The target is a pentapeptide repeat-containing protein from Archangium, possibly a single domain of it: MSQDSCLCEANLENADLRDARLEGANFRDANLERVQFERANLTNACFDHANLERATFHEANLYRVKGLTMPAPETPQE

The starting design is an antibody Fv: VH: EVQLVESGGGLVKPGGSLRLSCAASGFTLSDYSMHWVRQAPGKGLEWVSSISGDGGTAYYADSVKGRFTISRDNSGNSLFLQMNSLRVEDTAVYYCARREALLEDGTVSNLLNNWGQGTLVTVSS VL: QSVLTQTPSASGTPGQRVTISCSGSRSNIGRHSVYWFQQFPGAAPQLLIYRDDQRPSGVPARFSGSKSDTSASLAISGLRSEDEAHYYCAARDGNGKAWVFGGGTKVTVL

Predicted complex (target, then binder):
Amino acid sequence: MSQDSCLCEANLENADLRDARLEGANFRDANLERVQFERANLTNACFDHANLERATFHEANLYRVKGLTMPAPETPQE
Amino acid sequence: EVQLVESGGGLVKPGGSLRLSCAASGFTLSDYSMHWVRQAPGKGLEWVSSISGDGGTAYYADSVKGRFTISRDNSGNSLFLQMNSLRVEDTAVYYCARREALLEDGTVSNLLNNWGQGTLVTVSS
Amino acid sequence: QSVLTQTPSASGTPGQRVTISCSGSRSNIGRHSVYWFQQFPGAAPQLLIYRDDQRPSGVPARFSGSKSDTSASLAISGLRSEDEAHYYCAARDGNGKAWVFGGGTKVTVL
């Protein structure tokens, strides 16, 4: 997998991308439905306008990704 | 607090044009793809258009393709729908909506979970 | 784009179970997740069910969704007067760029 590559509009539905090196990858408008991203490095990747329904990301590196909302961290206590 | 407020609706004759605005607050608009969805009086919902967070791509329903243009001004936190060559069947309340791709327990769901209150467009001779 | 087909109305008395059907095709429900929206008069739609059968926070457990092949159902158990509203199904269509909605079901609580 190439870093910083444009995968815009790619049809990757059901693809296995576990352990992939995808730093800076641009997935704008891609069909990523049911893609497996487990343990992938997705640092700085962009998912803007992508179909991510049912995609899985267990243990993936999602630092600074765009187009994906993560659960808010707990408000710090005291 | 996420808020979306549509404006620009009104009465227009067939063949006319109208520009709708959607003012966003409580979030950074450029981080989200945005949608327009309409509802004819007494009828169901119809998806109209979507646009990427950076404005680089847009999709349209076949019923409006070539006549409507979705756009955004991210510095002004606003979404727009330019409607040209209006027809009677375009009469509807128009909603803007934010899409959220929410990651929960390692799995993503697409949520269309924040809607404005809508603005009424009436196309009548 | 295909329109999802819903029965126009359903009714029940408080405490009863009401089921709303939504029929589509292989290009939408048969391929993509189903969503349900609740709409009260004069208000915008609100998300009720996502990913076929998941409830957002704040949606009571008496609302449940299911899907089989190209059809989906929303069930309301223990019907209450505040459930009187219109209910719409939705799904992506084709390659997932477009969305399609049902025509809506009006639920009346007798």

Residues are numbered sequentially along each chain, not by an antibody convention. Every structure and outcome here is a computed prediction, and none comes from an experiment.

The site lies in the target's loops. In the starting design, heavy-chain CDR-H3 makes backbone hydrogen bonds with target R54, A55, F57 and T69, and rests against hydrophobic L52, F57, L68 and M70. Heavy-chain CDR-H2 faces target R28, D29, D48 and H49. The light chain meets a charged patch made of target E13, E33, R34, E53 and R54.

## Variant 1: heavy-chain V108A

Heavy-chain V108, in CDR-H3, lies against target L52, F57 and L68 while its backbone pairs with R54 and A55. With alanine here, the design is more likely to bind, by the model, and becomes the running best.

A108 keeps the backbone bonds and the contact with L52 but no longer reaches F57 or L68. Nearby, heavy-chain D105 gains a backbone hydrogen bond with target H58, and heavy-chain N110 bonds to the backbone of target L52. The smaller side chain may let the loop settle more closely, outweighing the lost hydrophobic contact.

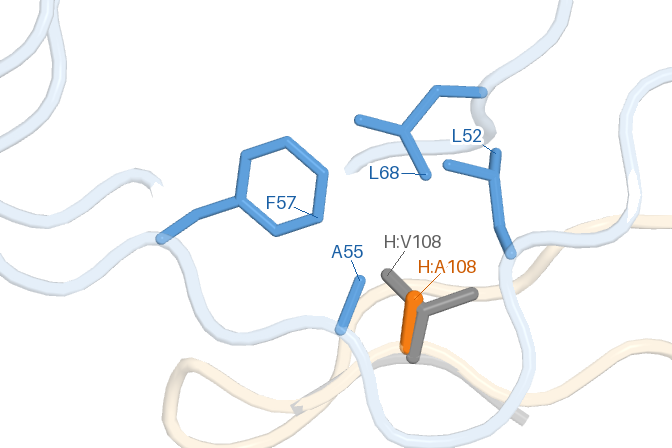
Heavy-chain V108A beside target L52, A55, F57 and L68, with the old side chain gray, the new one orange and the target's residues blue. In every panel, a dashed line is a polar contact in that particular model; the text goes by what most predictions agree on, which may be fewer bonds.

## Variant 2: heavy-chain I51V

Heavy-chain I51, in CDR-H2, only grazes target H49. Shortening it to valine leaves predicted binding about the same, and the running best stands.

V51 is just as marginal a neighbor of H49. Both residues are branched and hydrophobic, so the interface probably registers little difference.

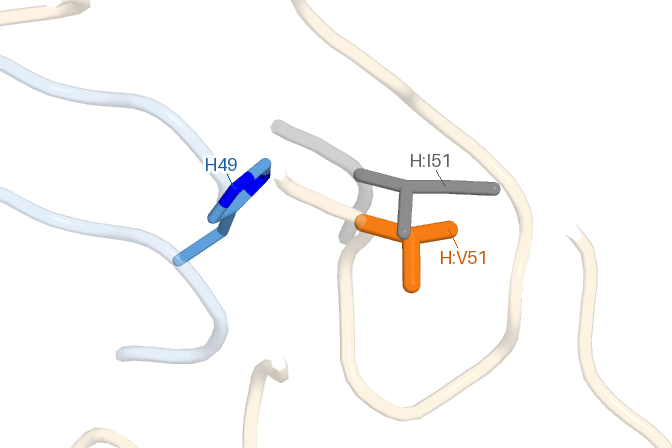
Heavy-chain I51V with target H49.

## Variant 3: heavy-chain G106F

Heavy-chain G106, in CDR-H3, pairs with target F57 backbone to backbone. Adding a phenylalanine ring is computed to be neutral, so glycine stays.

F106 preserves the backbone bond and leans on target F57 and H58, while heavy-chain D105 loses its bond with H58. The gain and loss may cancel, or the backbone may be what matters at this position.

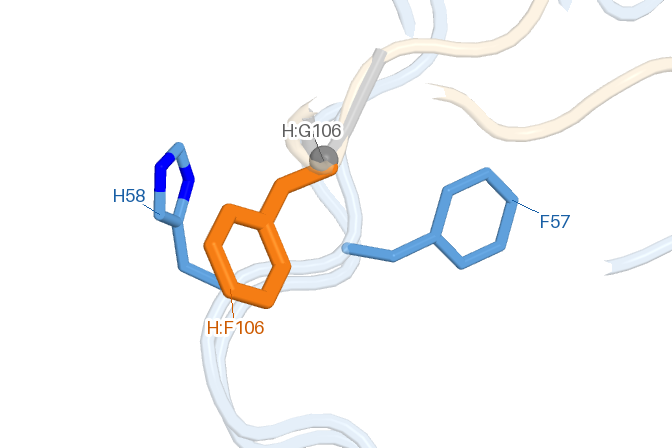
Heavy-chain G106F next to target F57 and H58.

## Variant 4: heavy-chain T57S+D105R

Heavy-chain T57, in CDR-H2, hydrogen-bonds to target D29 and H49 and rests on D29. Heavy-chain D105, in CDR-H3, has a backbone hydrogen bond with target H58. Together the replacements are computed to be favorable, and both enter the running best.

S57 keeps the hydrogen bonds through its hydroxyl but gives up the packing on D29, and R105 only brushes H58. These contacts do not explain the gain. Reversing the charge at 105 could suit a target that is acidic overall, but neither replacement can be credited alone.

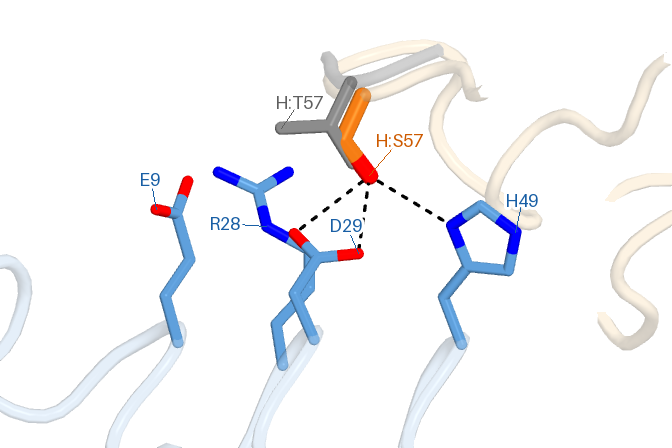
Heavy-chain T57S among target E9, R28, D29 and H49.

## Variant 5: heavy-chain S57H+A101T

Heavy-chain S57 hydrogen-bonds to target D29 and H49. Heavy-chain A101, in CDR-H3, touches target L68 and pairs with the backbone of T69. By the model, this variant is far less likely to bind than the running best, and both replacements are dropped.

H57 lies against target R28 and D29, keeping the bond to D29 but not to H49. T101 retains the alanine's contacts and also reaches target L52. Elsewhere, heavy-chain S33 comes away from target H49, and heavy-chain L102 from target T69. Added bulk may displace the loops, though the pair does not show which replacement is responsible.

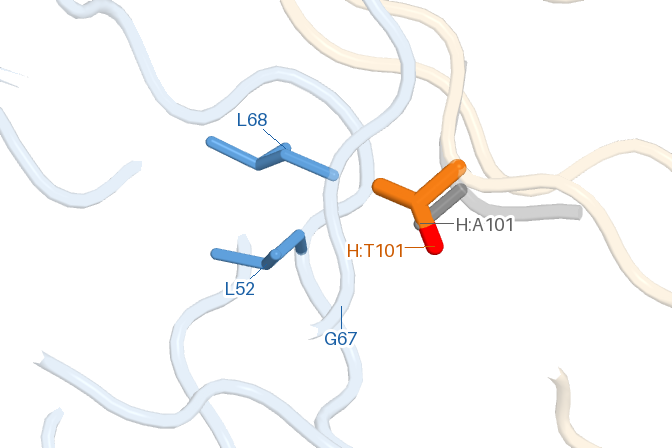
Heavy-chain A101T near target L52, G67 and L68.

## Variant 6: heavy-chain A101I

Heavy-chain A101, with its methyl against target L68 and its backbone bonded to T69, now changes alone. Isoleucine is computed to be unfavorable, and alanine is retained.

I101 keeps those contacts and extends to target L52, and heavy-chain N110 gains a hydrogen bond to target N51. However, heavy-chain L103 loses target L68, and heavy-chain S33 and R99 no longer rest on target H49. A branched side chain seems to wedge its neighbors off the surface. Threonine is also branched, so the same crowding may have contributed in variant 5.

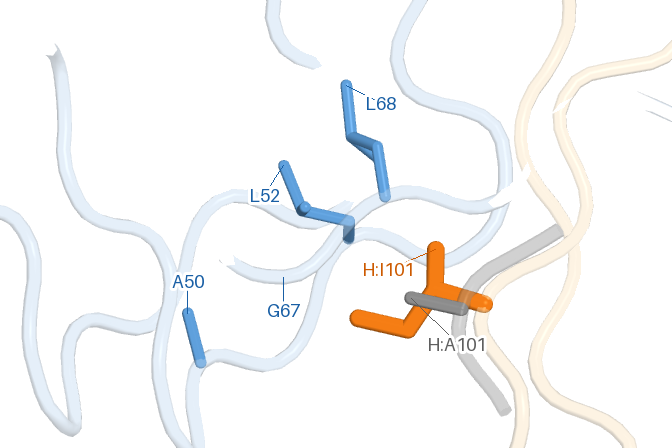
Heavy-chain A101I with target A50, L52, G67 and L68.

## Variant 7: heavy-chain D31E

Heavy-chain D31, in CDR-H1, has no lasting contact with the target. The model finds the glutamate variant about as likely to bind as the running best, which is kept.

E31 does not engage the target either, although heavy-chain R99 loses its packing on target H49. Lengthening an acidic side chain away from the interface probably matters little.

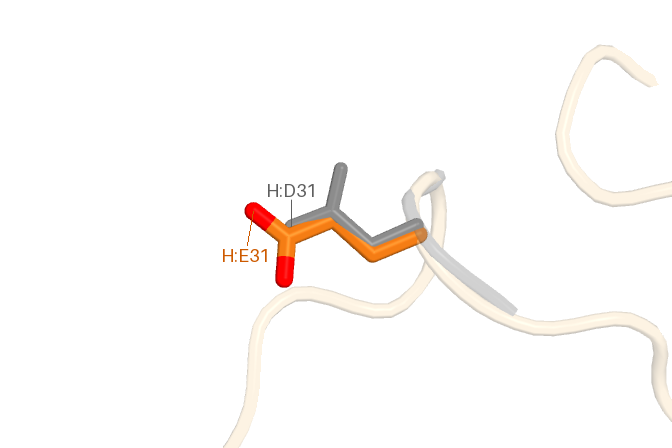
Heavy-chain D31E, with no target residue close enough to draw.

## Variant 8: heavy-chain L103R

Heavy-chain L103, in CDR-H3, nestles against target F57, L68 and M70, and its backbone pairs with T69. Arginine here is computed to be strongly unfavorable and is not carried forward.

The model cannot place this variant on the target with confidence, so there are no new contacts to interpret. The likely cause is that a charged group, costly to strip of water, replaces a leucine well matched to a hydrophobic patch.

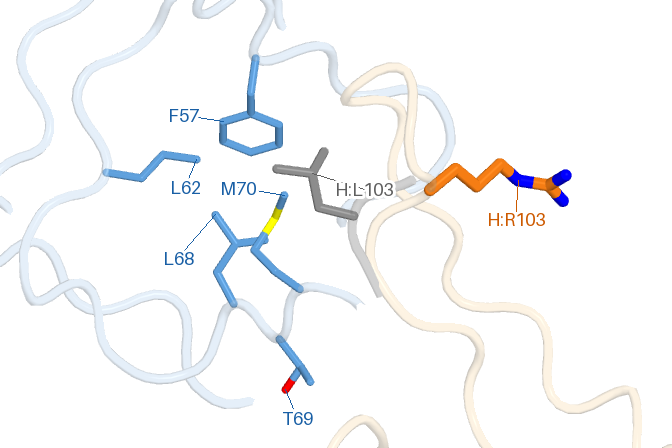
Heavy-chain L103R with target F57, L62, L68, T69 and M70.

## Variant 9: heavy-chain G56S

Heavy-chain G56, in CDR-H2, makes only glancing contact with target R28. Serine brings no clear change in predicted binding, and the running best keeps glycine.

S56 does form a hydrogen bond to R28. At the rim of the site, such a bond may be worth little more than the bonds to water it replaces.

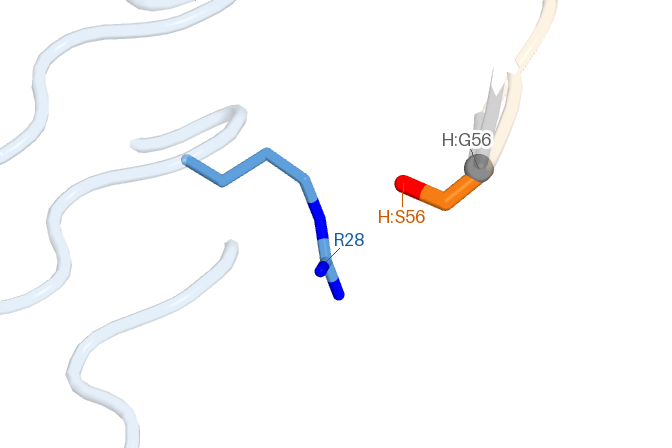
Heavy-chain G56S beside target R28.

## Variant 10: heavy-chain R99E

Heavy-chain R99, at the base of CDR-H3, rests on target H49 and hydrogen-bonds to the backbone of A50. Reversing its charge makes the design more likely to bind, by the model, and R99E joins the running best.

E99 holds no persistent contact with the target, and heavy-chain S33 loses its packing on H49. Heavy-chain N110, however, takes over the bond to the A50 backbone. Removing the long arginine may give N110 room to sit better, though the contacts only partly explain the gain.

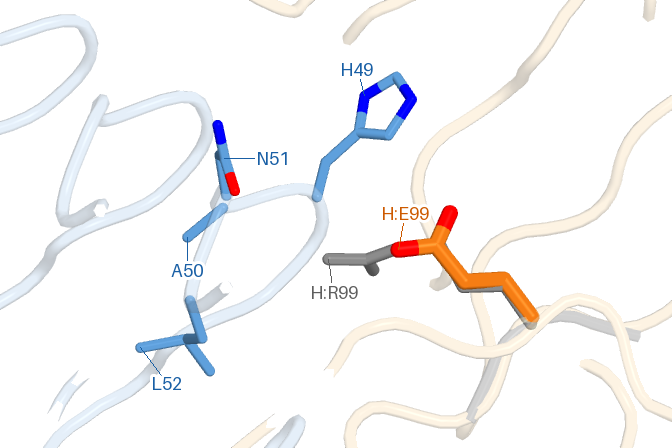
Heavy-chain R99E near target H49, A50, N51 and L52.

## Variant 11: heavy-chain G53T

Heavy-chain G53, in CDR-H2, bonded to target D48 in the starting design but has no stable contact in the running best. Threonine is computed to be neither favorable nor unfavorable, so it is not adopted.

T53 lies against D48 and hydrogen-bonds to it through both backbone and side chain. A repulsive approach between light-chain R51 and target R54 also disappears. The contacts do not explain why no gain follows, although competition with water may again limit the new bonds.

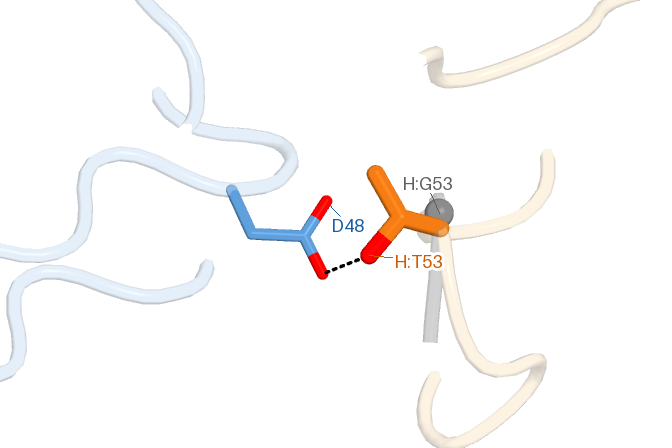
Heavy-chain G53T with target D48.

## Variant 12: heavy-chain Y32F+T107I

Heavy-chain Y32, in CDR-H1, makes no sustained contact with the target, while heavy-chain T107, in CDR-H3, rests on target R54. Predicted binding holds roughly level with both replaced, and the running best is unchanged.

F32 skims target T69, I107 rests on R54 as threonine did, and light-chain R92 gains a hydrogen bond to target N51. Neither lost hydroxyl appears essential, although opposing effects could be hidden within the pair.

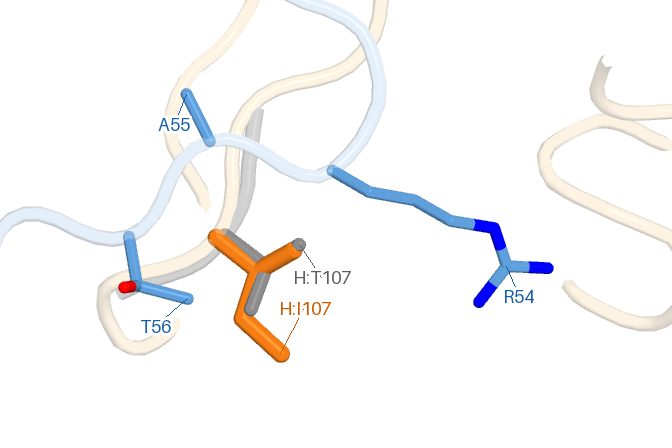
Heavy-chain T107I beside target R54, A55 and T56.

## Variant 13: heavy-chain Y59Q

Heavy-chain Y59, in CDR-H2, initially touched target D29 and H49 but no longer holds either steadily. With glutamine, the design is no more or less likely to bind, by the model, and tyrosine remains.

Q59 comes only just within reach of H49. The aromatic ring apparently contributes little in the current pose.

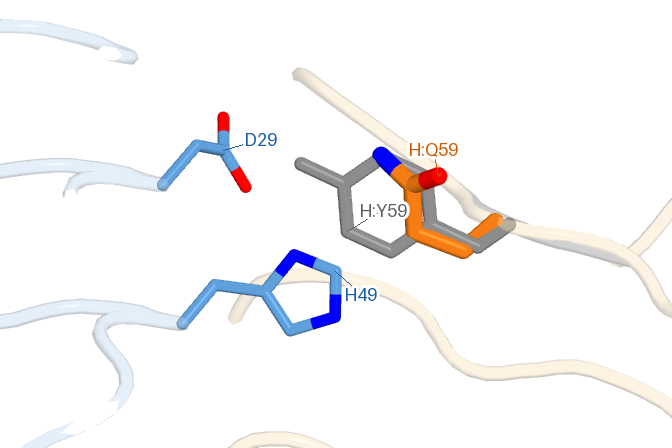
Heavy-chain Y59Q near target D29 and H49.

## Variant 14: heavy-chain D54S

Heavy-chain D54, in CDR-H2, lies against target R28 and forms a salt bridge with it. The computed effect of serine is negligible, and the running best keeps aspartate.

S54 gives up R28 and instead hydrogen-bonds to target D48 through backbone and side chain. Light-chain R51 again loses its close approach to target R54. The new bonds may compensate for the salt bridge, or the bridge may have been worth little.

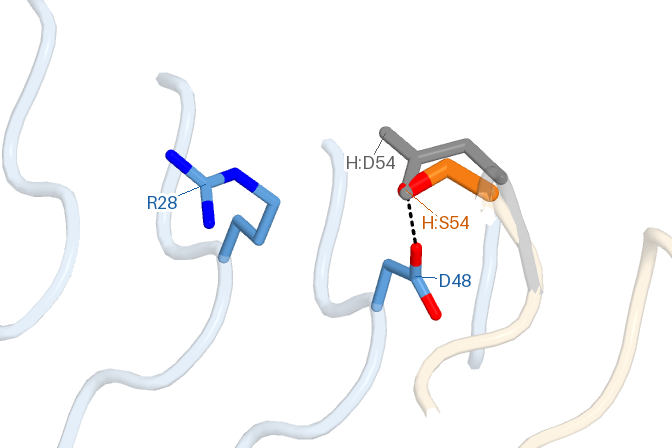
Heavy-chain D54S with target R28 and D48.

## Variant 15: heavy-chain S57R

Heavy-chain S57 has no consistent target contact in the current running best, its earlier bonds to D29 and H49 having lapsed. Arginine is computed to make little difference, so serine stays.

R57 stretches to target E9, lying against it and forming a salt bridge. An exposed charge pair on flexible side chains probably yields little net benefit. The position can evidently hold a large residue in this pose, which cautions against blaming histidine's size for variant 5.

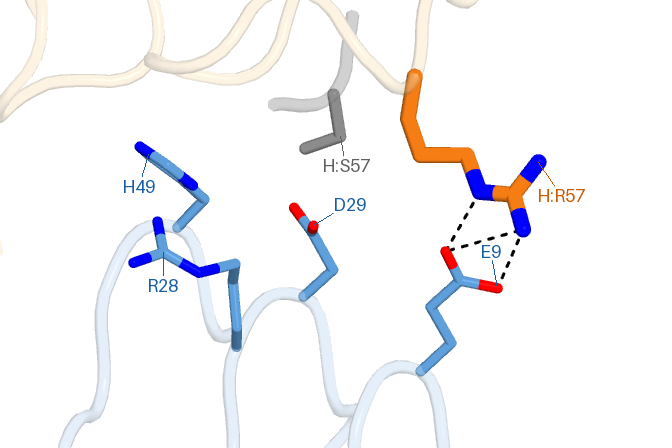
Heavy-chain S57R among target E9, R28, D29 and H49.

## The final design

The overall best is variant 10, which carries heavy-chain T57S+R99E+D105R+V108A and the original light chain: VH: EVQLVESGGGLVKPGGSLRLSCAASGFTLSDYSMHWVRQAPGKGLEWVSSISGDGGSAYYADSVKGRFTISRDNSGNSLFLQMNSLRVEDTAVYYCAREEALLERGTASNLLNNWGQGTLVTVSS VL: QSVLTQTPSASGTPGQRVTISCSGSRSNIGRHSVYWFQQFPGAAPQLLIYRDDQRPSGVPARFSGSKSDTSASLAISGLRSEDEAHYYCAARDGNGKAWVFGGGTKVTVL

By the model, it is far more likely to bind than the starting design, and its interface is predicted with confidence.

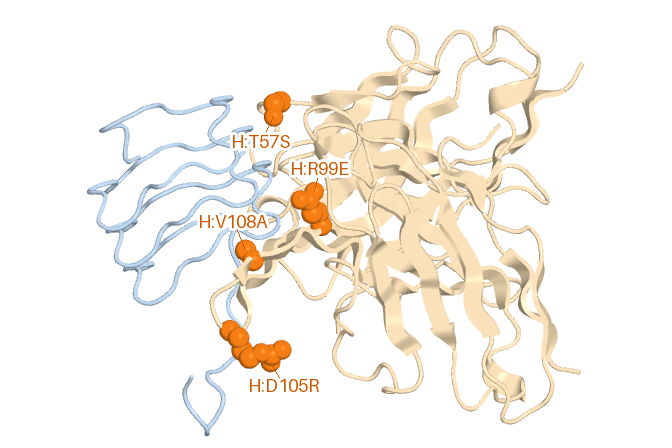
The whole final complex, with the target pale blue, the binder pale orange and the side chains that differ from the start shown as orange spheres.

## What this target wants

The predictions favor an interface carried by heavy-chain CDR-H3, with the backbone of 101 and 103 paired to target T69, 106 to F57, and 108 to R54 and A55. They favor hydrophobic leucine at heavy-chain 103, against target F57, L68 and M70, and small alanines at heavy-chain 101 and 108. Glutamate is preferred to arginine at heavy-chain 99, with heavy-chain N110 bonding to the target backbone at A50, L52 and E53. Heavy-chain S57 and R105 are supported only as a pair.

The light chain supplies complementary charges and polar groups: R31 for target E13, H32 for E33, S33 and Y35 for E53, and D52 for R54. These contacts persist in the final design, but no replacement tests them.

Most replacements in heavy-chain CDR-H1 and CDR-H2 are computed to be neutral, even those that add hydrogen bonds or a salt bridge. The predictions argue chiefly against arginine at heavy-chain 103 and branched bulk at heavy-chain 101, where extra contact appears to come at the expense of the whole loop's fit.